# Tuning a nanobody against an actinomycete monooxygenase

The surface this nanobody covered on its target, an antibiotic biosynthesis monooxygenase from Actinomycetes, combined a helix bearing both charges, largely hydrophobic strands and loops with exposed backbone. All structures and binding effects described here were computed, and none was measured.

Target sequence: MPVNVEHALLTVADGQSEKFEEAFKAAQEVIVKADGCLFVDLLRQTGSRTSYLLIVAWASHSAATEGFRSSEFFAQWNELLTPYYSTTPDHIYFDLLSHFPPDA

Starting nanobody: QVQLQESGGGLVQPGGSLRLSCAASGFTLSTRDSRWYRQAPGEEREFVAFIYSSSSYTNYADSVKGRFTISRDNGKNTLYLQMNSLKPEDTAVYFCVAQRRFRQPSWGQGTQVTVSS

The two are predicted to dock like this:
Amino acid sequence: MPVNVEHALLTVADGQSEKFEEAFKAAQEVIVKADGCLFVDLLRQTGSRTSYLLIVAWASHSAATEGFRSSEFFAQWNELLTPYYSTTPDHIYFDLLSHFPPDA
Amino acid sequence: QVQLQESGGGLVQPGGSLRLSCAASGFTLSTRDSRWYRQAPGEEREFVAFIYSSSSYTNYADSVKGRFTISRDNGKNTLYLQMNSLKPEDTAVYFCVAQRRFRQPSWGQGTQVTVSS
């Protein structure tokens, strides 16, 4: 079963980016507890103060869309982060086909 | 071949302590994020504790925070879970897990912990 990678483009309300980034430090500790979560990265778009890319790797697509979303961790995650969004994020999921160079 | 082998489970009285061990072979444990999970009969698997591969960062389920400590001994290539102030609710099979960012996790076979009531 391939690793599944979630991308979400996040747009944060103007002036809220520092608070959002601080809240994310707490939120990353929540989502990493979810069964099947392999890693979570937050990237800020170069040159932007408000646009971010969330990347989450899952052991399976259902770990994200069914397991996490039905868990207490999803509720906690949303409570921490949704106050900062200016728009509802779109979530897109990918099957990992290749990762190079290989992990040690 | 990559393997994880748990040990240290057993029967213990409420309020007691146990230390679980998870010996890794076929890979270097310090290159992997590692976790403990537990599963009671008829229940879904539950996250217990996490330790990051490259730092001392740790994280715990709320139900065990302050009572359990995850640690790693790189010299012995072994992950530990120190469990103190045990409660009947901690009764479960405990699994160690080693994971990489882009590979499926490796799971141990599990070790039974029973807290008598």

Numbering runs sequentially along each chain and follows no antibody scheme. The binder's CDR1, CDR2 and framework lay against target residues E29 to C37, while CDR3 covered target L38, F39 and both ends of the chain. Each mutant was built on the template, meaning the best design up to that point.

## R101N

Binder R101, in CDR3, rested on target F39 and formed a salt bridge with target D41. With R101N, predicted binding weakened sharply, and no reliable pose emerged. Asparagine, short and neutral, probably could replace neither the charge pair nor the packing.

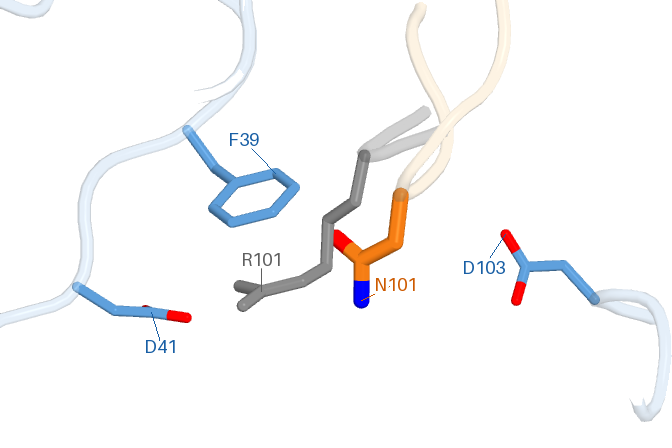
R101N near target F39, D41 and D103, with the old side chain gray, the new one orange and target residues blue. Dashes in these pictures mark polar contacts in a single prediction; the text follows the consensus of the predictions, so the two can differ.

## R35M and R100E

Binder R35, in CDR1, touched target V32 and hydrogen-bonded to the backbone of V32 and C37; binder R100, in CDR3, lay against target D103. The short version for this pair: much worse predicted binding. The binder could not be placed with confidence. Methionine's inability to donate side-chain hydrogen bonds, or glutamate's charge beside an aspartate, could have been responsible.

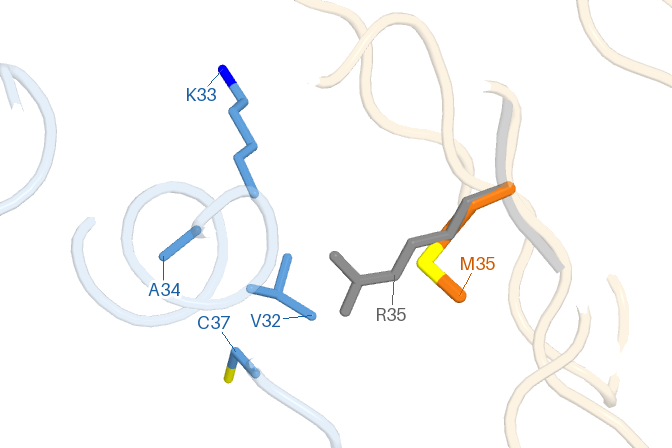
R35M, laid onto the earlier design's pose, with target V32, K33, A34 and C37.

## D33Y and F102L

Binder D33, in CDR1, grazed target L38, while F102, in CDR3, nestled against target F39, L96 and H99. Introducing D33Y and F102L lowered predicted affinity and left the pose uncertain. Leucine may have covered that patch less well, though the two effects could not be separated.

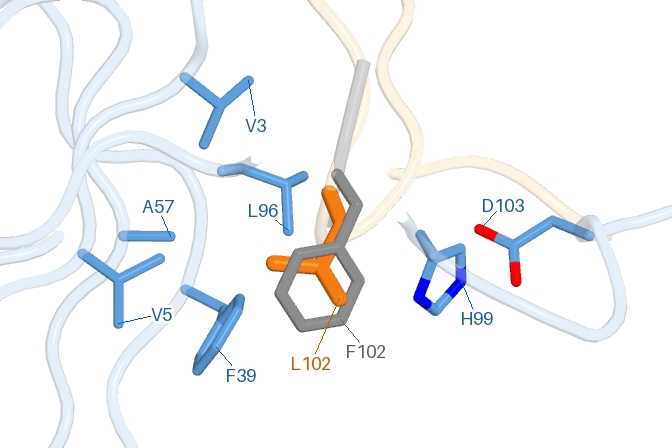
F102L among target residues including F39, L96 and H99.

## Y57S and R101H

Binder Y57, in CDR2, leaned on target E29, and binder R101 paired with target D41. The model said these substitutions greatly weakened the interface. It offered no dependable structure, but histidine, shorter than arginine and mostly uncharged, was probably a poor partner for D41.

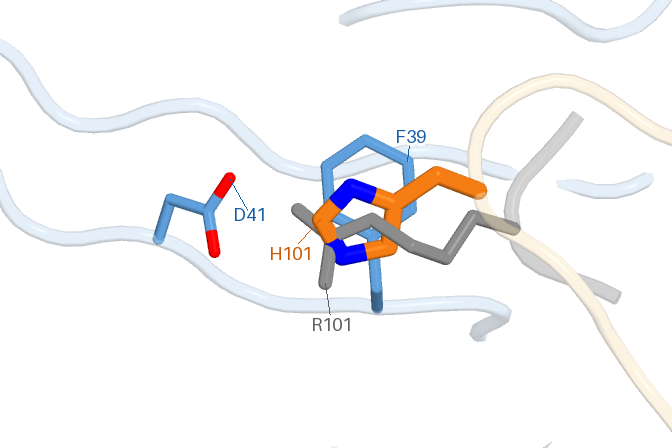
R101H beside target F39 and D41.

## F102V

This mutant changed only the binder ring that contacted target F39, L96 and H99. With F102V, modelled binding weakened, and the pose was unresolved. Valine is hydrophobic too, so the patch seemed to need size or aromatic character as well.

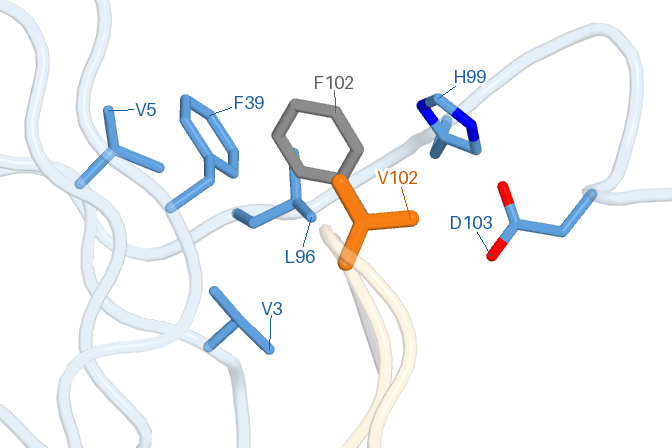
F102V with nearby target residues, including F39, L96 and H99.

## Q99Y

Binder Q99, in CDR3, touched target L38 and hydrogen-bonded to the backbone of C37 and L38. The short version for Q99Y: little or no change in predicted binding, so the starting design remained the template. Tyrosine packed against both residues without those bonds, suggesting they were dispensable. Elsewhere, binder Y37 gained a bond to the target K33 backbone, and binder N59 lost its bond to target E29.

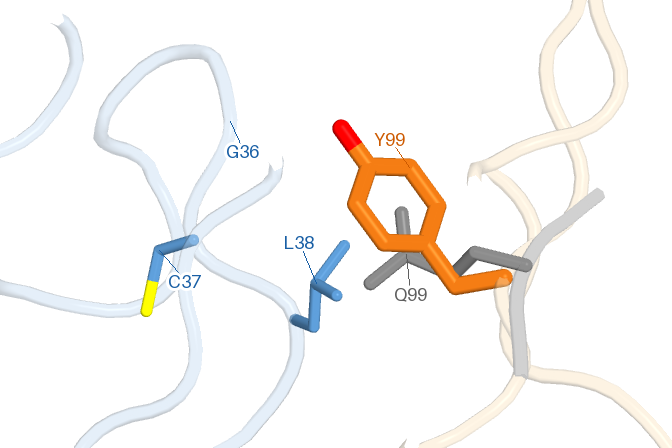
Q99Y beside target G36, C37 and L38.

## Q99V and F102Y

These substitutions replaced the binder's glutamine over target L38 and its phenylalanine on the target's F39 patch. Introducing them raised predicted affinity, and this mutant became the template. V99 still met L38, and Y102 kept the ring's packing partners. Binder Y37 gained a hydrogen bond to the target K33 backbone, and binder P105 reached target A59. The loop may have seated better, but neither substitution could be credited alone.

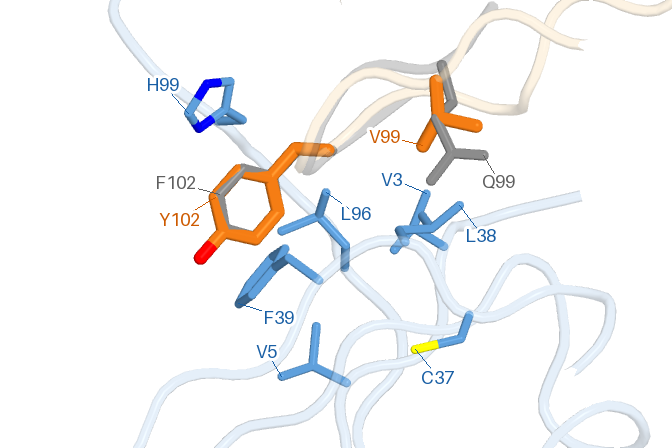
Q99V and F102Y with target residues including C37, L38, F39, L96 and H99.

## P105N

Binder P105, in CDR3, sat against target L38 and A59. According to the model, P105N severely weakened the interface, leaving no trustworthy pose. Proline probably supplied both a nonpolar surface and a backbone constraint that asparagine lacked.

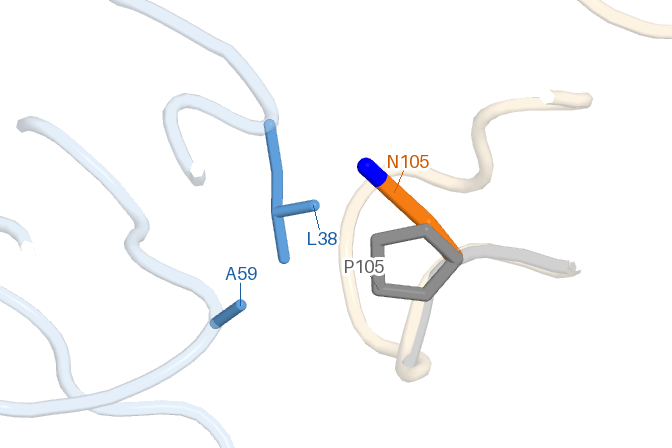
P105N next to target L38 and A59.

## N59D and R103S

Binder N59, in CDR2, hydrogen-bonded to the target E29 backbone; R103, in CDR3, only brushed target V3, L38, P102 and D103. With N59D and R103S, predicted binding improved, and both were carried forward. D59 packed against target K33 and formed a salt bridge with it, plausibly outweighing repulsion from nearby E29. S103 stayed peripheral, while binder R100 and Y102 gained hydrogen bonds to target D103, so either substitution may have helped.

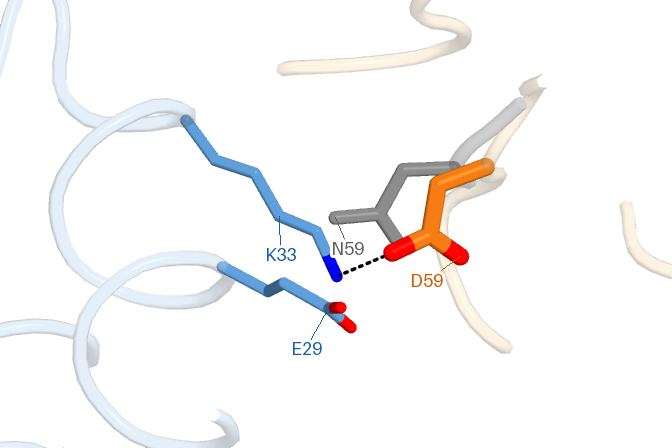
N59D with target E29 and K33.

## Q104F

Binder Q104, in CDR3, hydrogen-bonded to the backbone of target M1 and A59 and also packed against A59. The short version for Q104F: binding was expected to be far worse. No convincing complex formed, perhaps because a bulky ring could not satisfy those backbone groups.

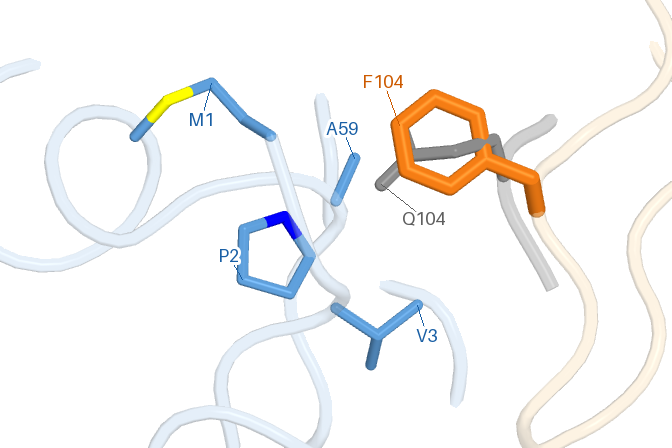
Q104F near target M1, P2, V3 and A59.

## V99R and Y102F

Binder V99 touched target L38, while Y102 covered the target's F39 patch and bonded through its backbone to target D103. Introducing V99R and Y102F lowered predicted affinity steeply, and the binder's placement became unclear. A long, charged side chain may have fitted badly against leucine, although the lost tyrosine hydroxyl could also have mattered.

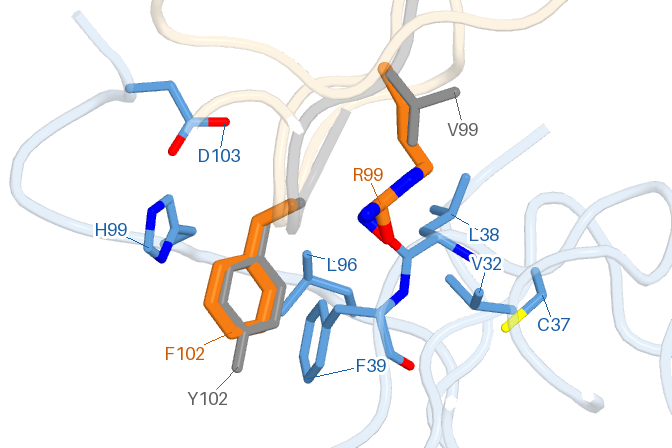
V99R and Y102F with target residues including L38, F39, L96 and H99.

## Q104N

This substitution shortened the binder amide that bridged target M1 and A59. The model said Q104N weakened the interface. Asparagine kept the bond to M1 but lost both the bond and the packing at A59, suggesting that reach mattered as well as polarity.

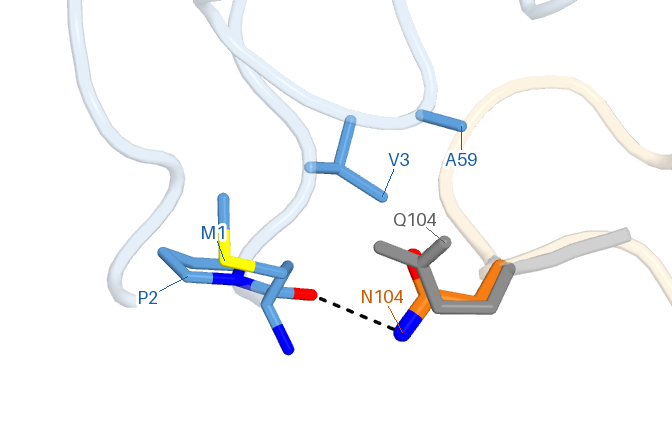
Q104N near target M1, P2, V3 and A59.

## Y102F and S103R

Two binder positions reverted: Y102, on the target's F39 patch, and S103, which skimmed target V3 and L38. With both reversions, computed binding weakened. F102 kept the packing but lost the backbone bond to target D103, R103 made only glancing contacts, and binder R100 lost a bond to the target A104 backbone. The template's pair apparently held the loop better against the target's tail.

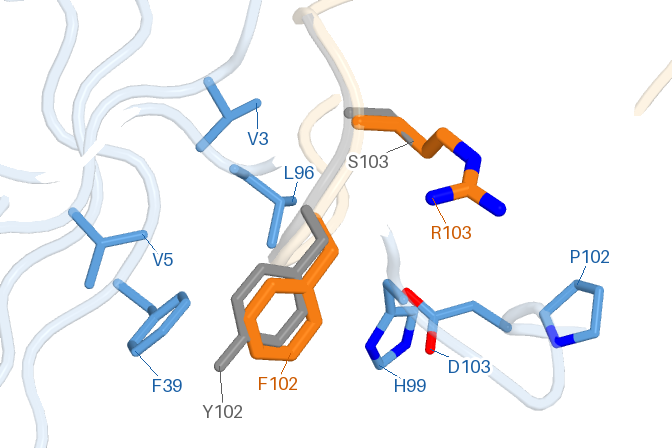
Y102F and S103R with target residues including F39, H99, P102 and D103.

## D59K and R101S

Binder D59 and R101 formed salt bridges with target K33 and D41, respectively. The short version for D59K with R101S: binding was predicted to be much weaker. The pose was unreliable, but removing both charge pairs and setting lysine beside lysine offered a plausible explanation.

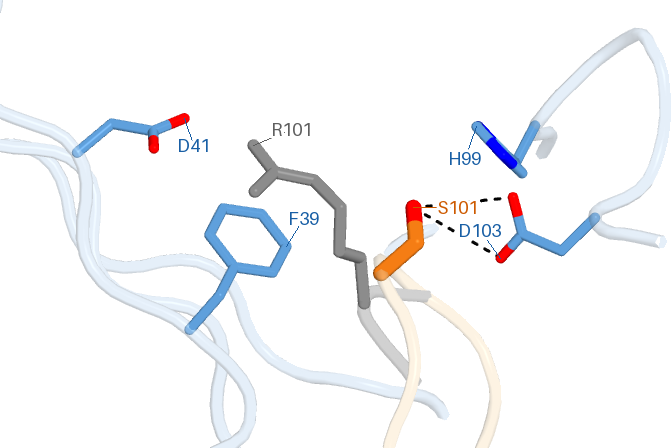
R101S with target F39, D41, H99 and D103.

## R100S

Binder R100 lay against target D103 and hydrogen-bonded to the backbone of D103 and A104. Introducing R100S kept predicted affinity about level, and the template retained arginine. Serine still touched D103 without the bonds, while binder T31 gained contact with target A104. Those bonds seemed to be worth little, or were easily offset.

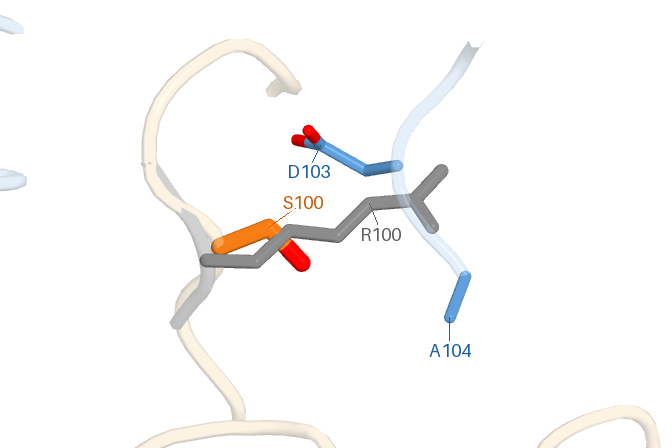
R100S beside target D103 and A104.

## D33S and Y102F

Binder D33 had no consistent target contact, whereas Y102 engaged target F39, L96, H99 and D103. The model said this pair greatly weakened the interface, and it settled on no pose. The contacts did not explain a loss so large.

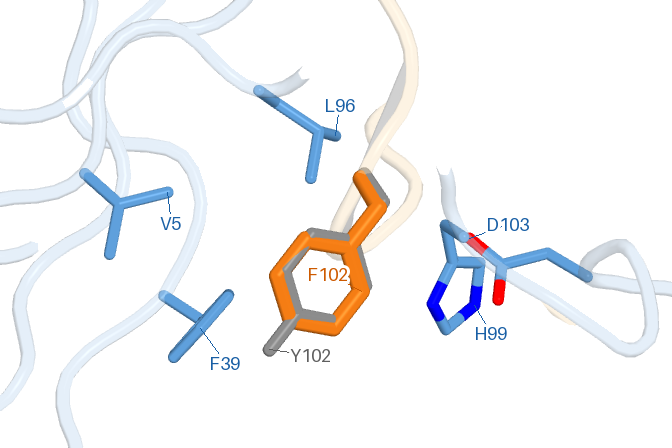
Y102F with target V5, F39, L96, H99 and D103.

## R35L

Binder R35 donated hydrogen bonds to the backbone of target V32 and C37. With R35L, predicted binding fell sharply. Leucine scarcely reached V32, and binder D59 no longer sat close to target E29. Like methionine earlier, leucine lacked side-chain donors for the target's carbonyls, which was the likely cost.

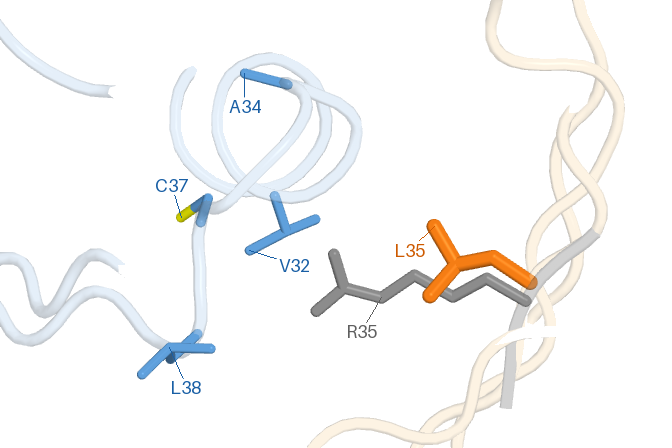
R35L near target V32, A34, C37 and L38.

## Y52N

Binder Y52, in CDR2, made no lasting contact with the target. The short version for Y52N: better predicted binding, and it joined the template. Asparagine made no lasting contact either. Binder R35 gained a hydrogen bond to the target L38 backbone, while binder Y57 and Y102 lost theirs to target E29 and D103, respectively. The effect was presumably indirect, as these contacts did not clearly account for it.

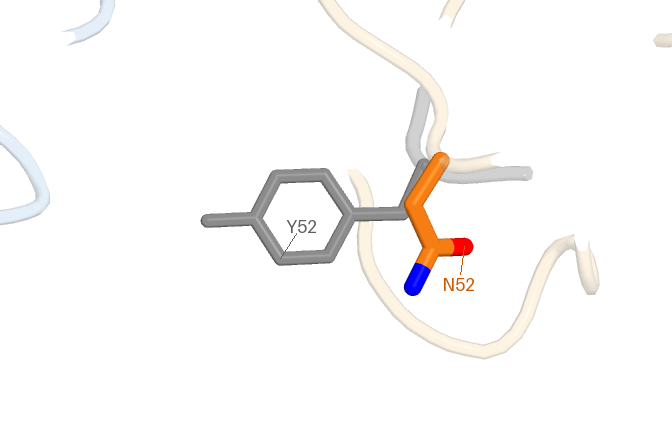
Y52N, with no target residue close enough to be drawn.

## F50Y and Y102R

Binder F50, in CDR2, pressed on target V32, and Y102 on target F39, L96 and H99. Introducing F50Y and Y102R lowered predicted affinity. Y50 still met V32. R102 kept L96 and H99 and added hydrogen bonds to target H99 and D103, but lost F39, while binder Q104 stopped packing against target A59. The new polar contacts probably did not repay the lost packing, although F50Y may have contributed.

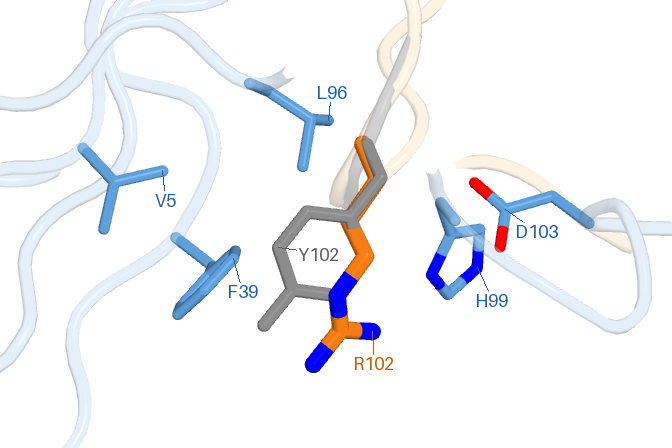
Y102R with target V5, F39, L96, H99 and D103.

## The final design and what the target favored

The best design carried Y52N, N59D, Q99V, F102Y and R103S. It was predicted to bind far better than the starting nanobody, with a confidently modelled interface.

Final sequence: QVQLQESGGGLVQPGGSLRLSCAASGFTLSTRDSRWYRQAPGEEREFVAFINSSSSYTDYADSVKGRFTISRDNGKNTLYLQMNSLKPEDTAVYFCVAVRRYSQPSWGQGTQVTVSS

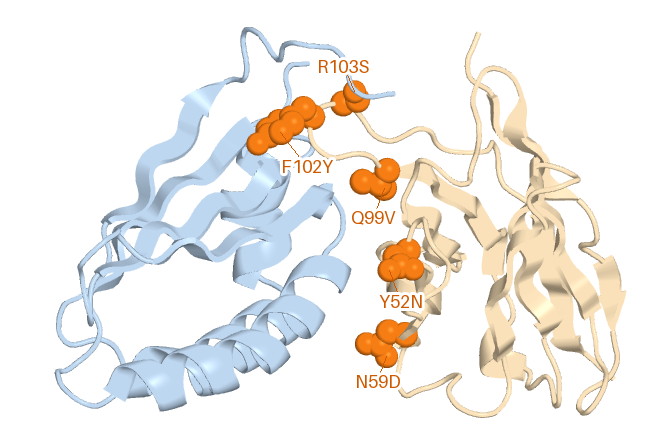
The final complex, with the target pale blue, the binder pale orange and side chains that differ from the start as orange spheres.

The predictions favored long polar side chains where the target exposed its backbone: arginine at binder position 35 for target V32, C37 and L38, and glutamine at 104 for target M1 and A59. They also favored complementary charges, with binder R101 facing target D41 and, on evidence from paired substitutions only, binder D59 facing target K33.

On the hydrophobic surface, the model preferred an aromatic ring at binder position 102 against target F39, L96 and H99. Tyrosine looked best, though it was never compared with phenylalanine in isolation. Binder V99 and P105 covered target L38, with position 99 the more accommodating of the two in the mutants tried. Binder position 100 tolerated serine, and asparagine was preferred to tyrosine at 52, away from direct contact.

The predictions argued against nonpolar replacements at binder positions 35 and 104, a shorter amide at 104, and giving up the arginine at 101, the ring at 102 or the proline at 105.